Editing an antibody against ribonuclease Z

The target was a protein from Oscillospiraceae annotated as ribonuclease Z, possibly a single domain of it. Its site was made mostly of loops, rich in arginines and aromatic rings, with a short stretch of helix alongside. All structures and outcomes here were computed, so the effects on binding, however plausible, are predictions and not measurements.

Target sequence: MNLIVVLDDRNGMLFNHRRQSRDRVLTDRILEISGGKLTVDSYTAELFDKTSADLQICANPLLTAKQGDWCFLETLSPAPVVQKIEKLVVYRWNRIYPSDLKFDLDLSVMKQISTTDFAGFSHEKITEEVYLP

Starting antibody Fv: VH: QVQLVQSGAEVKKPGSSVKVSCKASGYTISDKLLHWVRQAPGQGLEWIGWIFSKYGATEYNEKFKGKATITADESTNTAYMELSSLRSEDTAVYYCAREDSPRPLYYWGQGTLVTVSS VL: DIQMTQSPSTLSASVGDRVTITCRSSQSLLFLDGNNFLEWYQQKPGKAPKLLIYKASTLQSGVPARFSGSGSGTEFTLTISSLQPDDFATYYCFQSHDEPLTFGQGTKVEVK

The predicted pose of the binder on its target:
């Protein structure tokens, strides 16, 4: 699977049963890189207009996503399924938020193949990092 | 016991600024989210934003971005909200409220009336 | 943004009446753990709001048992089973599911 996550500066993902932040420019970028087809849980599905995205909505996107699928993950750590990852796209808020779920995948064993900065709608700078196993 | 005590009522002219304080007792202000909420006279409640001062983190309702600035001083255990470029529409009672997960707005300050008139 | 719509805006009631207030959200407030992140607040004139119910149906400690919350997804109800003199107030629903956090416009419960 191709995996997308969005992290704060401390690798935080979630706080108090809600996402740390949101940005419509980032949401549009995620649809662009995934070709408009995503595997997501029902919470993350609410970020997308169902008329502009082909969503596979499921309880655990990490178990449901197949080879070549794009999975956008906000609510779980992918560490248990690291061998299933074909490409990892990390977006960074470039801020620190409160967090009670951390991204715990070891990026030091992966090859970073690109980094790109762009302006968000409500975030001054969002950083896209692309990794291969 | 947790208490939030806010500064007194303010009367301000249009174009000026105001800084409302919220002094916490019974906990360390850096340990919990502190929210700000407003209520215009005879109107409902609006969420302004929050601060988590442990990490210098803030979030704002987009409606108040550029209008409100939320800060904290850990040495005095006090949060602040500054409103800039005041207009008559900014006349409201302003509350601070602390999150107590899973309860988002559990402990409330007594409110601070800010009146903007010429 | 999640819009919260309360109904009615005002209701007149007598002591002993069963009072029902509804709140509708523009998006589901149901989280993956089965909880709905919707709260009910009571506010009296000149006072800060007081939490009555959180997670749609969990009664806050110290709140009288005549208050109850129900609903899931996009529709929620606050019920006062037998209205007491202390219950004449304004009631707000509030969602803590996604930012910006939003209130309903309020429901004023007045003496008939």
């Amino acid at each position: 699977m191709n995996l997308i996550v969005v992290l704060d500066d401390r690798n935080g993902m979630l706080f108090n049963h809600r996402r740390q932040s949101r940005d419509r420019v980032l949401t549009d970028r995620i649809l662009e890189i995934s070709g408009g087809k995503l595997t997501v849980d029902s919470y993350t599905a609410e970020l997308f207009d169902k008329t502009s995205a082909d969503l596979q909505i499921c309880a655990n996107p990490l178990l449901t996503a197949k080879q070549g699928d794009w999975c956008f993950l906000e609510t779980l750590s992918p560490a248990p399924v690291v061998q299933k990852i074909e490409k990892l796209v990390v977006y960074r808020w470039n801020r620190i938020y409160p967090s009670d779920l951390k991204f715990d995948l070891d990026l030091s064993v992966m090859k970073q193949i690109s980094t790109t900065d762009f302006a968000g709608f409500s975030h001054e700078k969002i950083t896209e990092e692309v990794y291969l196993p | 016991q947790v208490q939030l005590v806010q500064s007194g009522a303010e009367v301000k002219k249009p174009g000026s600024s105001v800084k409302v304080s919220c002094k916490a007792s019974g906990y360390t202000i850096s340990d919990k989210l502190l929210h700000w909420v407003r209520q215009a006279p005879g109107q409902g409640l609006e969420w302004i934003g929050w601060i988590f001062s442990k990490y210098g983190a803030t979030e704002y309702n987009e409606k108040f971005k550029g209008k409100a600035t939320i800060t904290a001083d850990e040495s005095t255990n006090t949060a602040y909200m500054e409103l800039s470029s005041l207009r008559s529409e900014d006349t409201a009672v302003y509350y601070c409220a602390r999150e107590d997960s899973p309860r988002p707005l559990y402990y409330w300050g007594q409110g601070t009336l800010v009146t903007v008139s010429s | 943004d999640i819009q919260m719509t309360q109904s009615p805006s005002t209701l007149s009631a007598s002591v002993g009446d069963r009072v029902t207030i509804t709140c509708r959200s523009s998006q589901s407030l149901l989280f993956l753990d089965g909880n709905n992140f919707l709260e009910w607040y009571q506010q009296k004139p000149g006072k800060a709001p007081k939490l009555l119910i959180y997670k749609a149906s969990t009664l806050q400690s110290g709140v009288p048992a005549r208050f109850s919350g129900s609903g899931s997804g996009t529709e929620f109800t606050l019920t006062i089973s037998s209205l007491q003199p202390d219950d004449f107030a304004t009631y707000y629903c509030f969602q803590s599911h996604d930012e910006p956090l939003t209130f309903g416009q309020g429901t004023k419960v007045e003496v008939k």

Residues are numbered sequentially along each chain, not by an antibody scheme. Binder residues are marked heavy or light, and those with neither label belong to the target.

At the start, the heavy chain lay against target R10, F15 and the loop from R95 to P98, while its CDR3 reached N16 and R18. Light CDR1 met H17, D41, Y43 and T75, and light CDR3 met Y43, R18, R19 and R22. Each candidate was made from, and compared with, the best design so far, called the parent.

The first candidate combined heavy E99D, light F31R and light L101F, and its complex was predicted to be far looser than the parent's. Heavy E99 had hydrogen-bonded to N16 and formed a salt bridge with R18, light F31 had rested against H17 and Y43, and light L101 had grazed R18. The candidate had no reliable pose. A shorter acid might fall short of its partners, and arginine might be unwelcome near an arginine-rich loop, but the edits could not be judged separately.

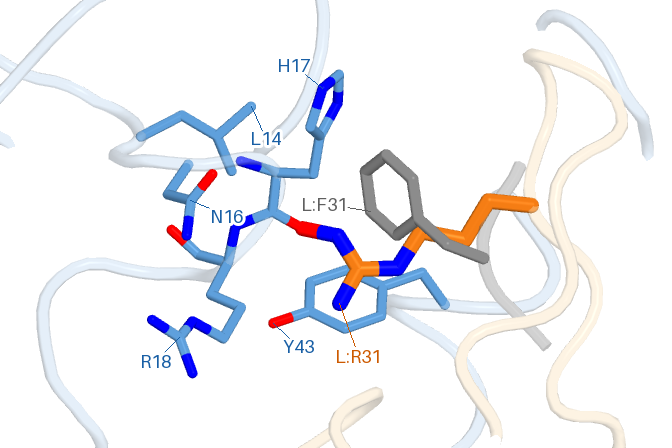
Light F31R is shown with target L14, N16, H17, R18 and Y43, with the old side chain gray, the new one orange and the target's residues blue. The close-ups each come from a single predicted structure, whose polar contacts are dashed; the description keeps to bonds found in a majority of the models.

Carrying heavy H35R, heavy F52L and light D98S, the next complex appeared far less stable in the prediction. Heavy H35 had brushed R18, heavy F52 had lain against P98, and light D98 had formed salt bridges with R19 and R22. No convincing arrangement emerged afterward. Adding a positive charge near R18 while removing an acid from its neighbors plausibly hurt, as might losing the ring against proline.

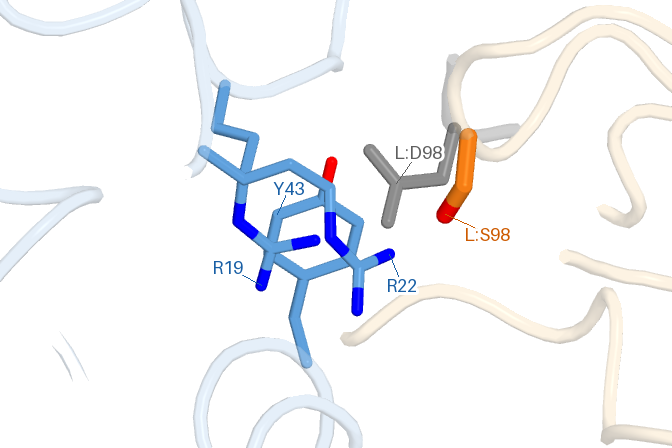
Light D98S is overlaid on the parent's pose beside target R19, R22 and Y43.

Light E99Q was predicted to boost binding, and this candidate became the parent. The glutamate had formed a salt bridge with R18, whereas the glutamine only skimmed R19, Q20 and R22. These contacts did not explain the gain. One possibility is that heavy E99 already satisfied R18, so another acid nearby cost more to strip of water than it returned.

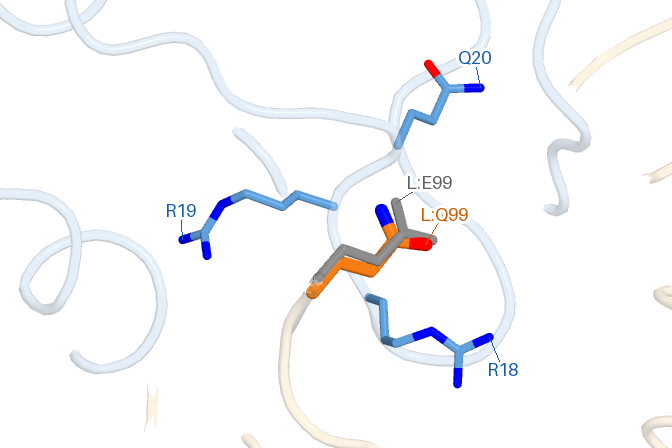
Light E99Q is shown with target R18, R19 and Q20.

Where heavy L33K, heavy Y55R and light F31I were made together, predicted affinity fell steeply. In the parent, heavy L33 touched F15, heavy Y55 hydrogen-bonded to R10 and leaned on R10 and I96, and light F31 nestled against H17, Y43 and T75. The candidate could not be placed with confidence. It brought positive charge to hydrophobic contacts near R10 and removed aromatic rings from both chains, any of which might have mattered.

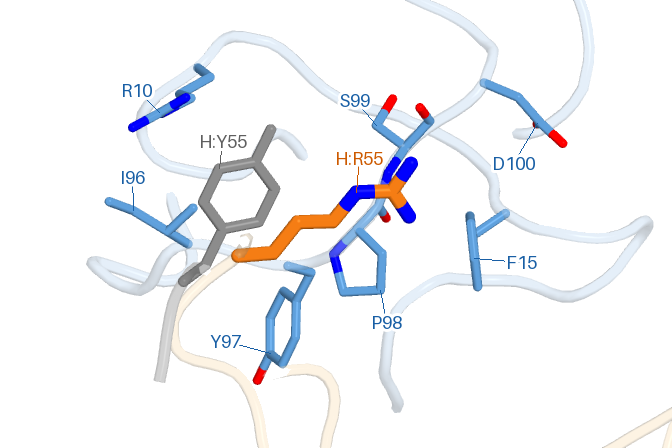
Heavy Y55R is overlaid on the parent's pose among target R10, F15, I96, Y97, P98, S99 and D100.

The complex formed with light F31L alone was predicted to be far looser. The phenylalanine had fitted against H17, Y43 and T75, and with leucine there was no dependable pose. Because this edit stood alone, it suggested that hydrophobicity was not enough here, and that the target's histidine and tyrosine favored a broad, flat ring.

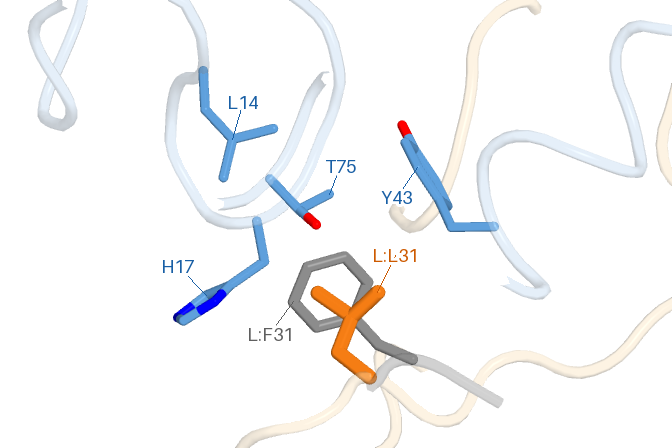
Light F31L is shown with target L14, H17, Y43 and T75.

Carrying heavy S101R, light D98A and light L101P, the modelled complex appeared much less stable. The parent had a hydrogen bond from heavy S101 to N16, the salt bridges of light D98, and a glancing contact between light L101 and R18. The candidate's placement was uncertain. Its charge had again shifted toward positive, and proline might have distorted light CDR3, though no single cause was isolated.

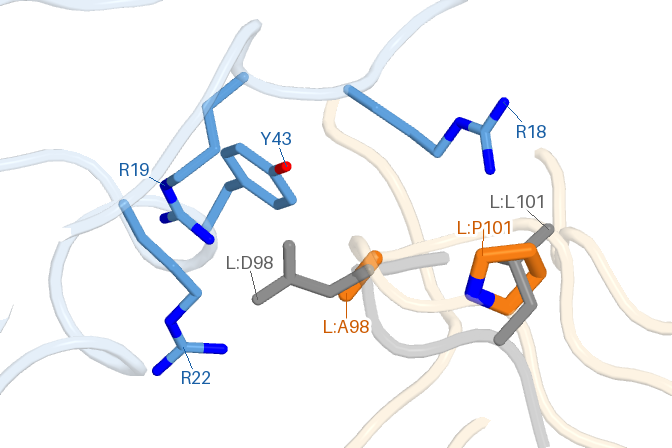
Light D98A and light L101P are shown with target R18, R19, R22 and Y43.

Light L32I appeared neutral for predicted binding, so the parent stayed. Leucine and isoleucine both sat against D41 and T75. They are the same size and differ in where they branch, a difference this patch seemed to tolerate.

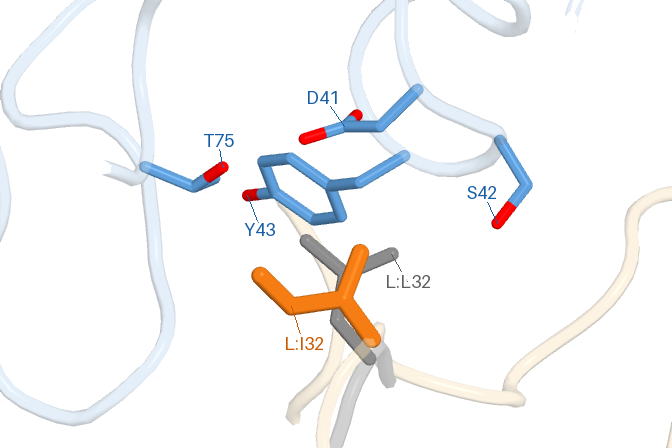
Light L32I is shown with target D41, S42, Y43 and T75.

Where heavy L105F, light L32I and light F37Y were combined, predicted affinity climbed sharply, and all three passed into the new parent. Light Y37 kept the old ring's contact with H17 and added a hydrogen bond, which its hydroxyl made possible. Light I32 still met D41 and T75, and heavy position 105 had no lasting target contact before or after. Elsewhere, heavy L33 met P98, heavy W50 met Y97, and heavy E59 formed a salt bridge with R95. The tyrosine offered the most direct explanation, but an indirect effect of heavy F105 could not be excluded.

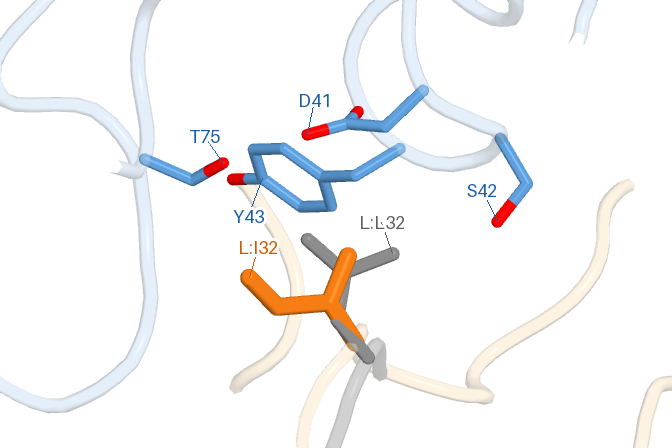
Light L32I, from the combined candidate, is shown with target D41, S42, Y43 and T75.

With light S96N, the complex was predicted to be looser than the parent's. Serine and asparagine each made only a faint contact with R18, while heavy W50 lost its contact with Y97. The local contacts left the decline unexplained.

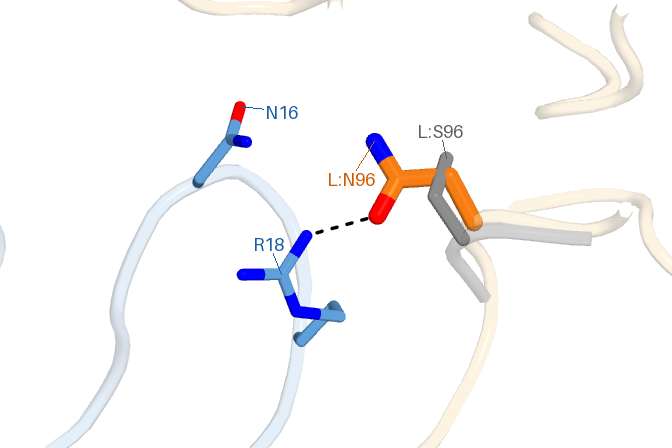
Light S96N is shown with target N16 and R18.

Carrying heavy S101F, the modelled complex appeared about as stable as the parent's, and the edit was set aside. The serine's hydrogen bond to N16 gave way to a ring lying against N16 and H17. Light D33 gained a hydrogen bond to H17, but heavy E59 lost its salt bridge with R95 and light F31 lost a contact with L14. The gains and losses may have roughly cancelled.

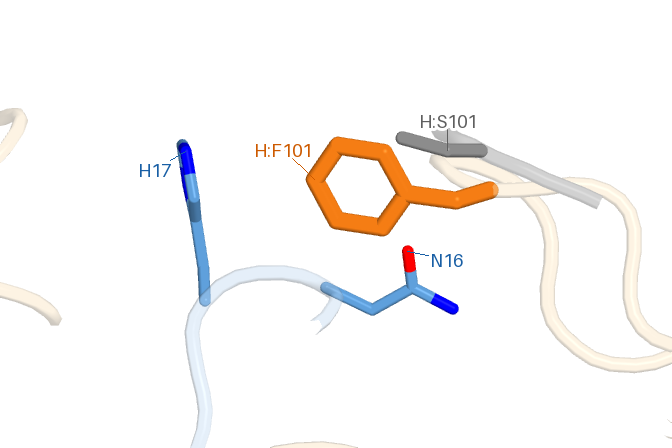
Heavy S101F is shown with target N16 and H17.

Together, light F31L, light Y37F and light S96T were predicted to compromise binding severely. Light L31 kept H17 and Y43 but no longer reached L14 or T75, and light F37 had no steady hold on the target, where tyrosine had both touched and hydrogen-bonded to H17. The backbone of light T96 bonded to R18, which serine had only grazed. Heavy P102 and R103 found hydrogen bonds around N16 and H17, while heavy S101 lost N16, heavy L33 lost P98 and heavy W50 lost Y97. The new bonds apparently could not make up for the thinner packing.

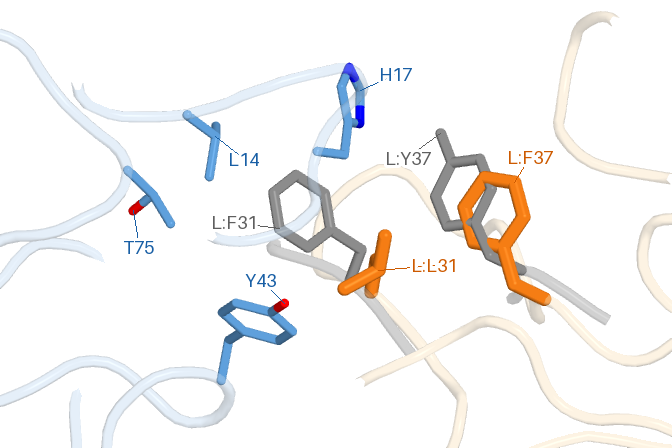
Light F31L and light Y37F are shown with target L14, H17, Y43 and T75.

Where light Y37Q was made, predicted affinity slipped. Glutamine still touched H17 but lacked the tyrosine's hydrogen bond. Heavy Y55 and light D33 gained hydrogen bonds to R10 and H17 respectively, and the backbone of light Q99 lost one to R22. A flexible amide seemed a poor substitute for a rigid ring that held its hydroxyl toward the histidine.

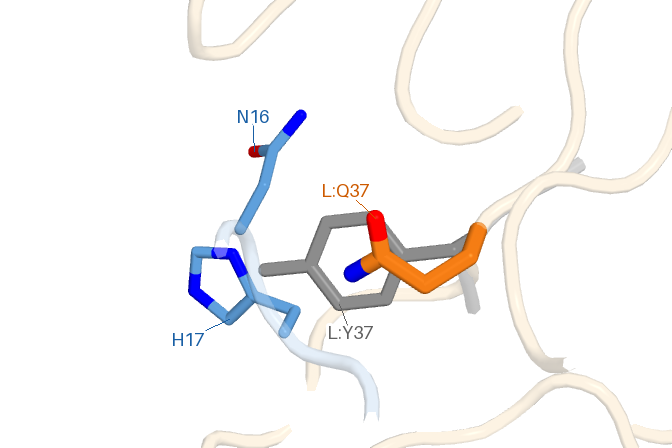
Light Y37Q is shown with target N16 and H17.

The complex bearing light S96D was predicted to be about as tight as the parent's, which was kept. In place of serine's faint contact with R18, aspartate hydrogen-bonded to H17 through both backbone and side chain. Light Y37 lost its own bond to H17, and light Q99 lost its backbone bond to R22. The histidine seemed to have changed partners with no net benefit.

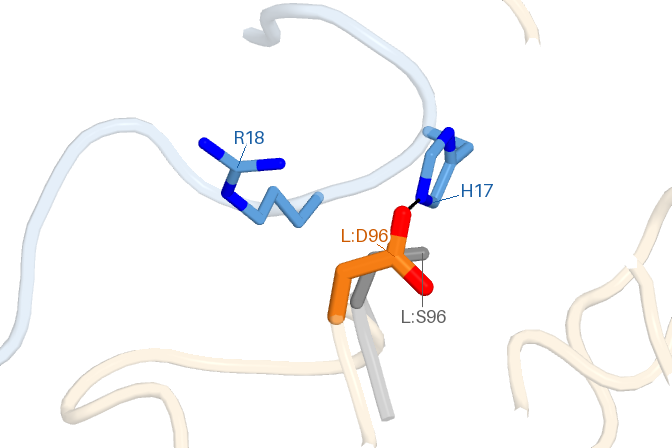
Light S96D is shown with target H17 and R18.

Carrying light F31L, light H97F and light D98A, the complex appeared far less stable in the prediction. The parent's light F31 had touched L14, H17, Y43 and T75, light H97 had rested on Y43 and bonded to it through its backbone, and light D98 had paired with R19 and R22. No trustworthy pose was found. Light F31L had been damaging alone in an earlier parent, so this result said little about the other edits.

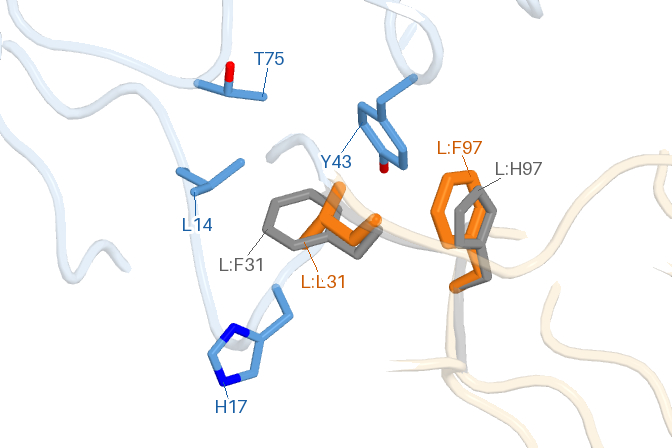
Light F31L and light H97F are overlaid on the parent's pose beside target L14, H17, Y43 and T75.

Heavy Y55H, heavy E99Y and light Q27M together were predicted to weaken binding greatly. Heavy Y55 had lain against R10 and I96, heavy E99 had engaged N16 and R18, and light Q27 had only skirted E46. The candidate did not settle into a credible pose. Removing the acid that paired with R18 was a plausible cause, as was shrinking the ring against I96.

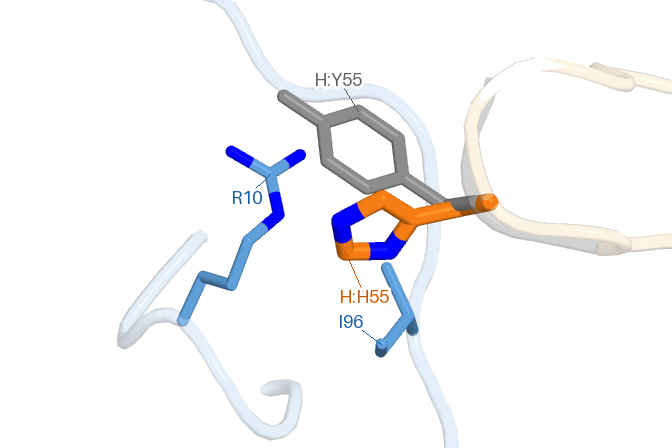
Heavy Y55H is overlaid on the parent's pose beside target R10 and I96.

Where light L101Y was made, predicted affinity dropped. Leucine had pressed against R18, and tyrosine kept that contact while adding a hydrogen bond, although light Q99 lost its backbone bond to R22. The bulkier ring may have strained the loop, but the contacts alone did not account for the drop.

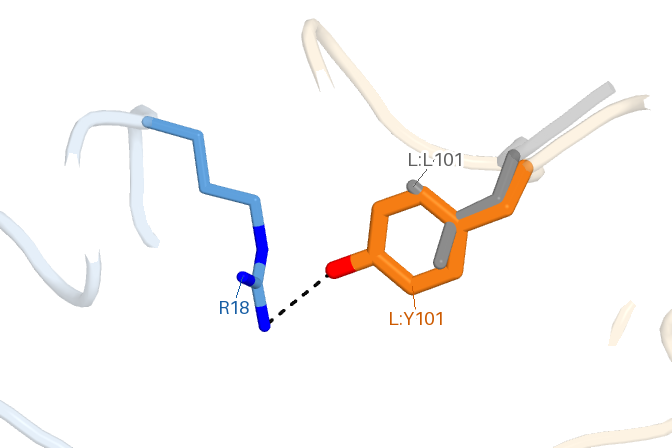
Light L101Y is shown with target R18.

The complex bearing heavy I29F, heavy S101F and heavy F105L was predicted to be tighter, and this candidate became the parent. Heavy F101 again traded the hydrogen bond to N16 for packing against N16 and H17, while heavy positions 29 and 105 had no steady target contact either way. Heavy Y55 spread onto Y97 and P98, and light D33 bonded to H17, as heavy L33 lost P98, heavy W50 lost Y97 and light F31 lost L14. Since heavy S101F alone had been neutral, the gain presumably involved one or both of the other edits, perhaps through loop shape.

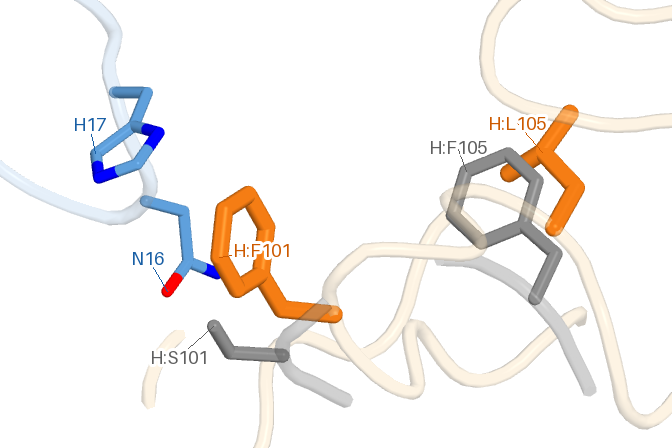
Heavy S101F and heavy F105L are shown with target N16 and H17.

That candidate was the best overall, with a confidently modelled interface and far stronger predicted binding than the start. It retained heavy I29F and S101F and light L32I, F37Y and E99Q, with heavy position 105 back to leucine.

Final antibody Fv: VH: QVQLVQSGAEVKKPGSSVKVSCKASGYTFSDKLLHWVRQAPGQGLEWIGWIFSKYGATEYNEKFKGKATITADESTNTAYMELSSLRSEDTAVYYCAREDFPRPLYYWGQGTLVTVSS VL: DIQMTQSPSTLSASVGDRVTITCRSSQSLLFIDGNNYLEWYQQKPGKAPKLLIYKASTLQSGVPARFSGSGSGTEFTLTISSLQPDDFATYYCFQSHDQPLTFGQGTKVEVK

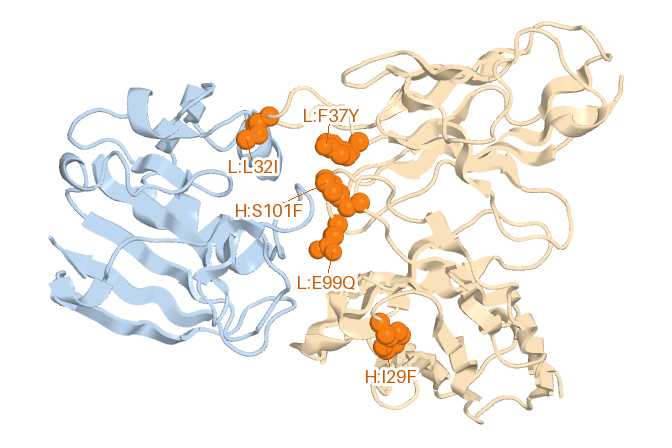
The whole final complex is shown with the target pale blue, the binder pale orange and the side chains that differ from the start as orange spheres.

For this target, the predictions favored aromatic side chains around H17 and Y43. The clearest cases were phenylalanine at light 31 and tyrosine at light 37, the latter hydrogen-bonding to H17. Light H97 also held Y43, and heavy W50, F52 and Y55 covered the loop around P98, though none of these was tested alone. Leucine or isoleucine served at light 32, and serine or phenylalanine at heavy 101.

On the arginine-rich loop, the favored designs kept heavy E99 against R18 and light D98 against R19 and R22, although these acids were only ever changed alongside other edits. At light 99, neutral glutamine was preferred to glutamate. The predictions argued against leucine at light 31, glutamine at light 37, asparagine at light 96 and tyrosine at light 101. Every candidate that added arginine or lysine also fared badly, though always with other edits present. An added salt bridge or hydrogen bond was not in itself a sign of better predicted binding.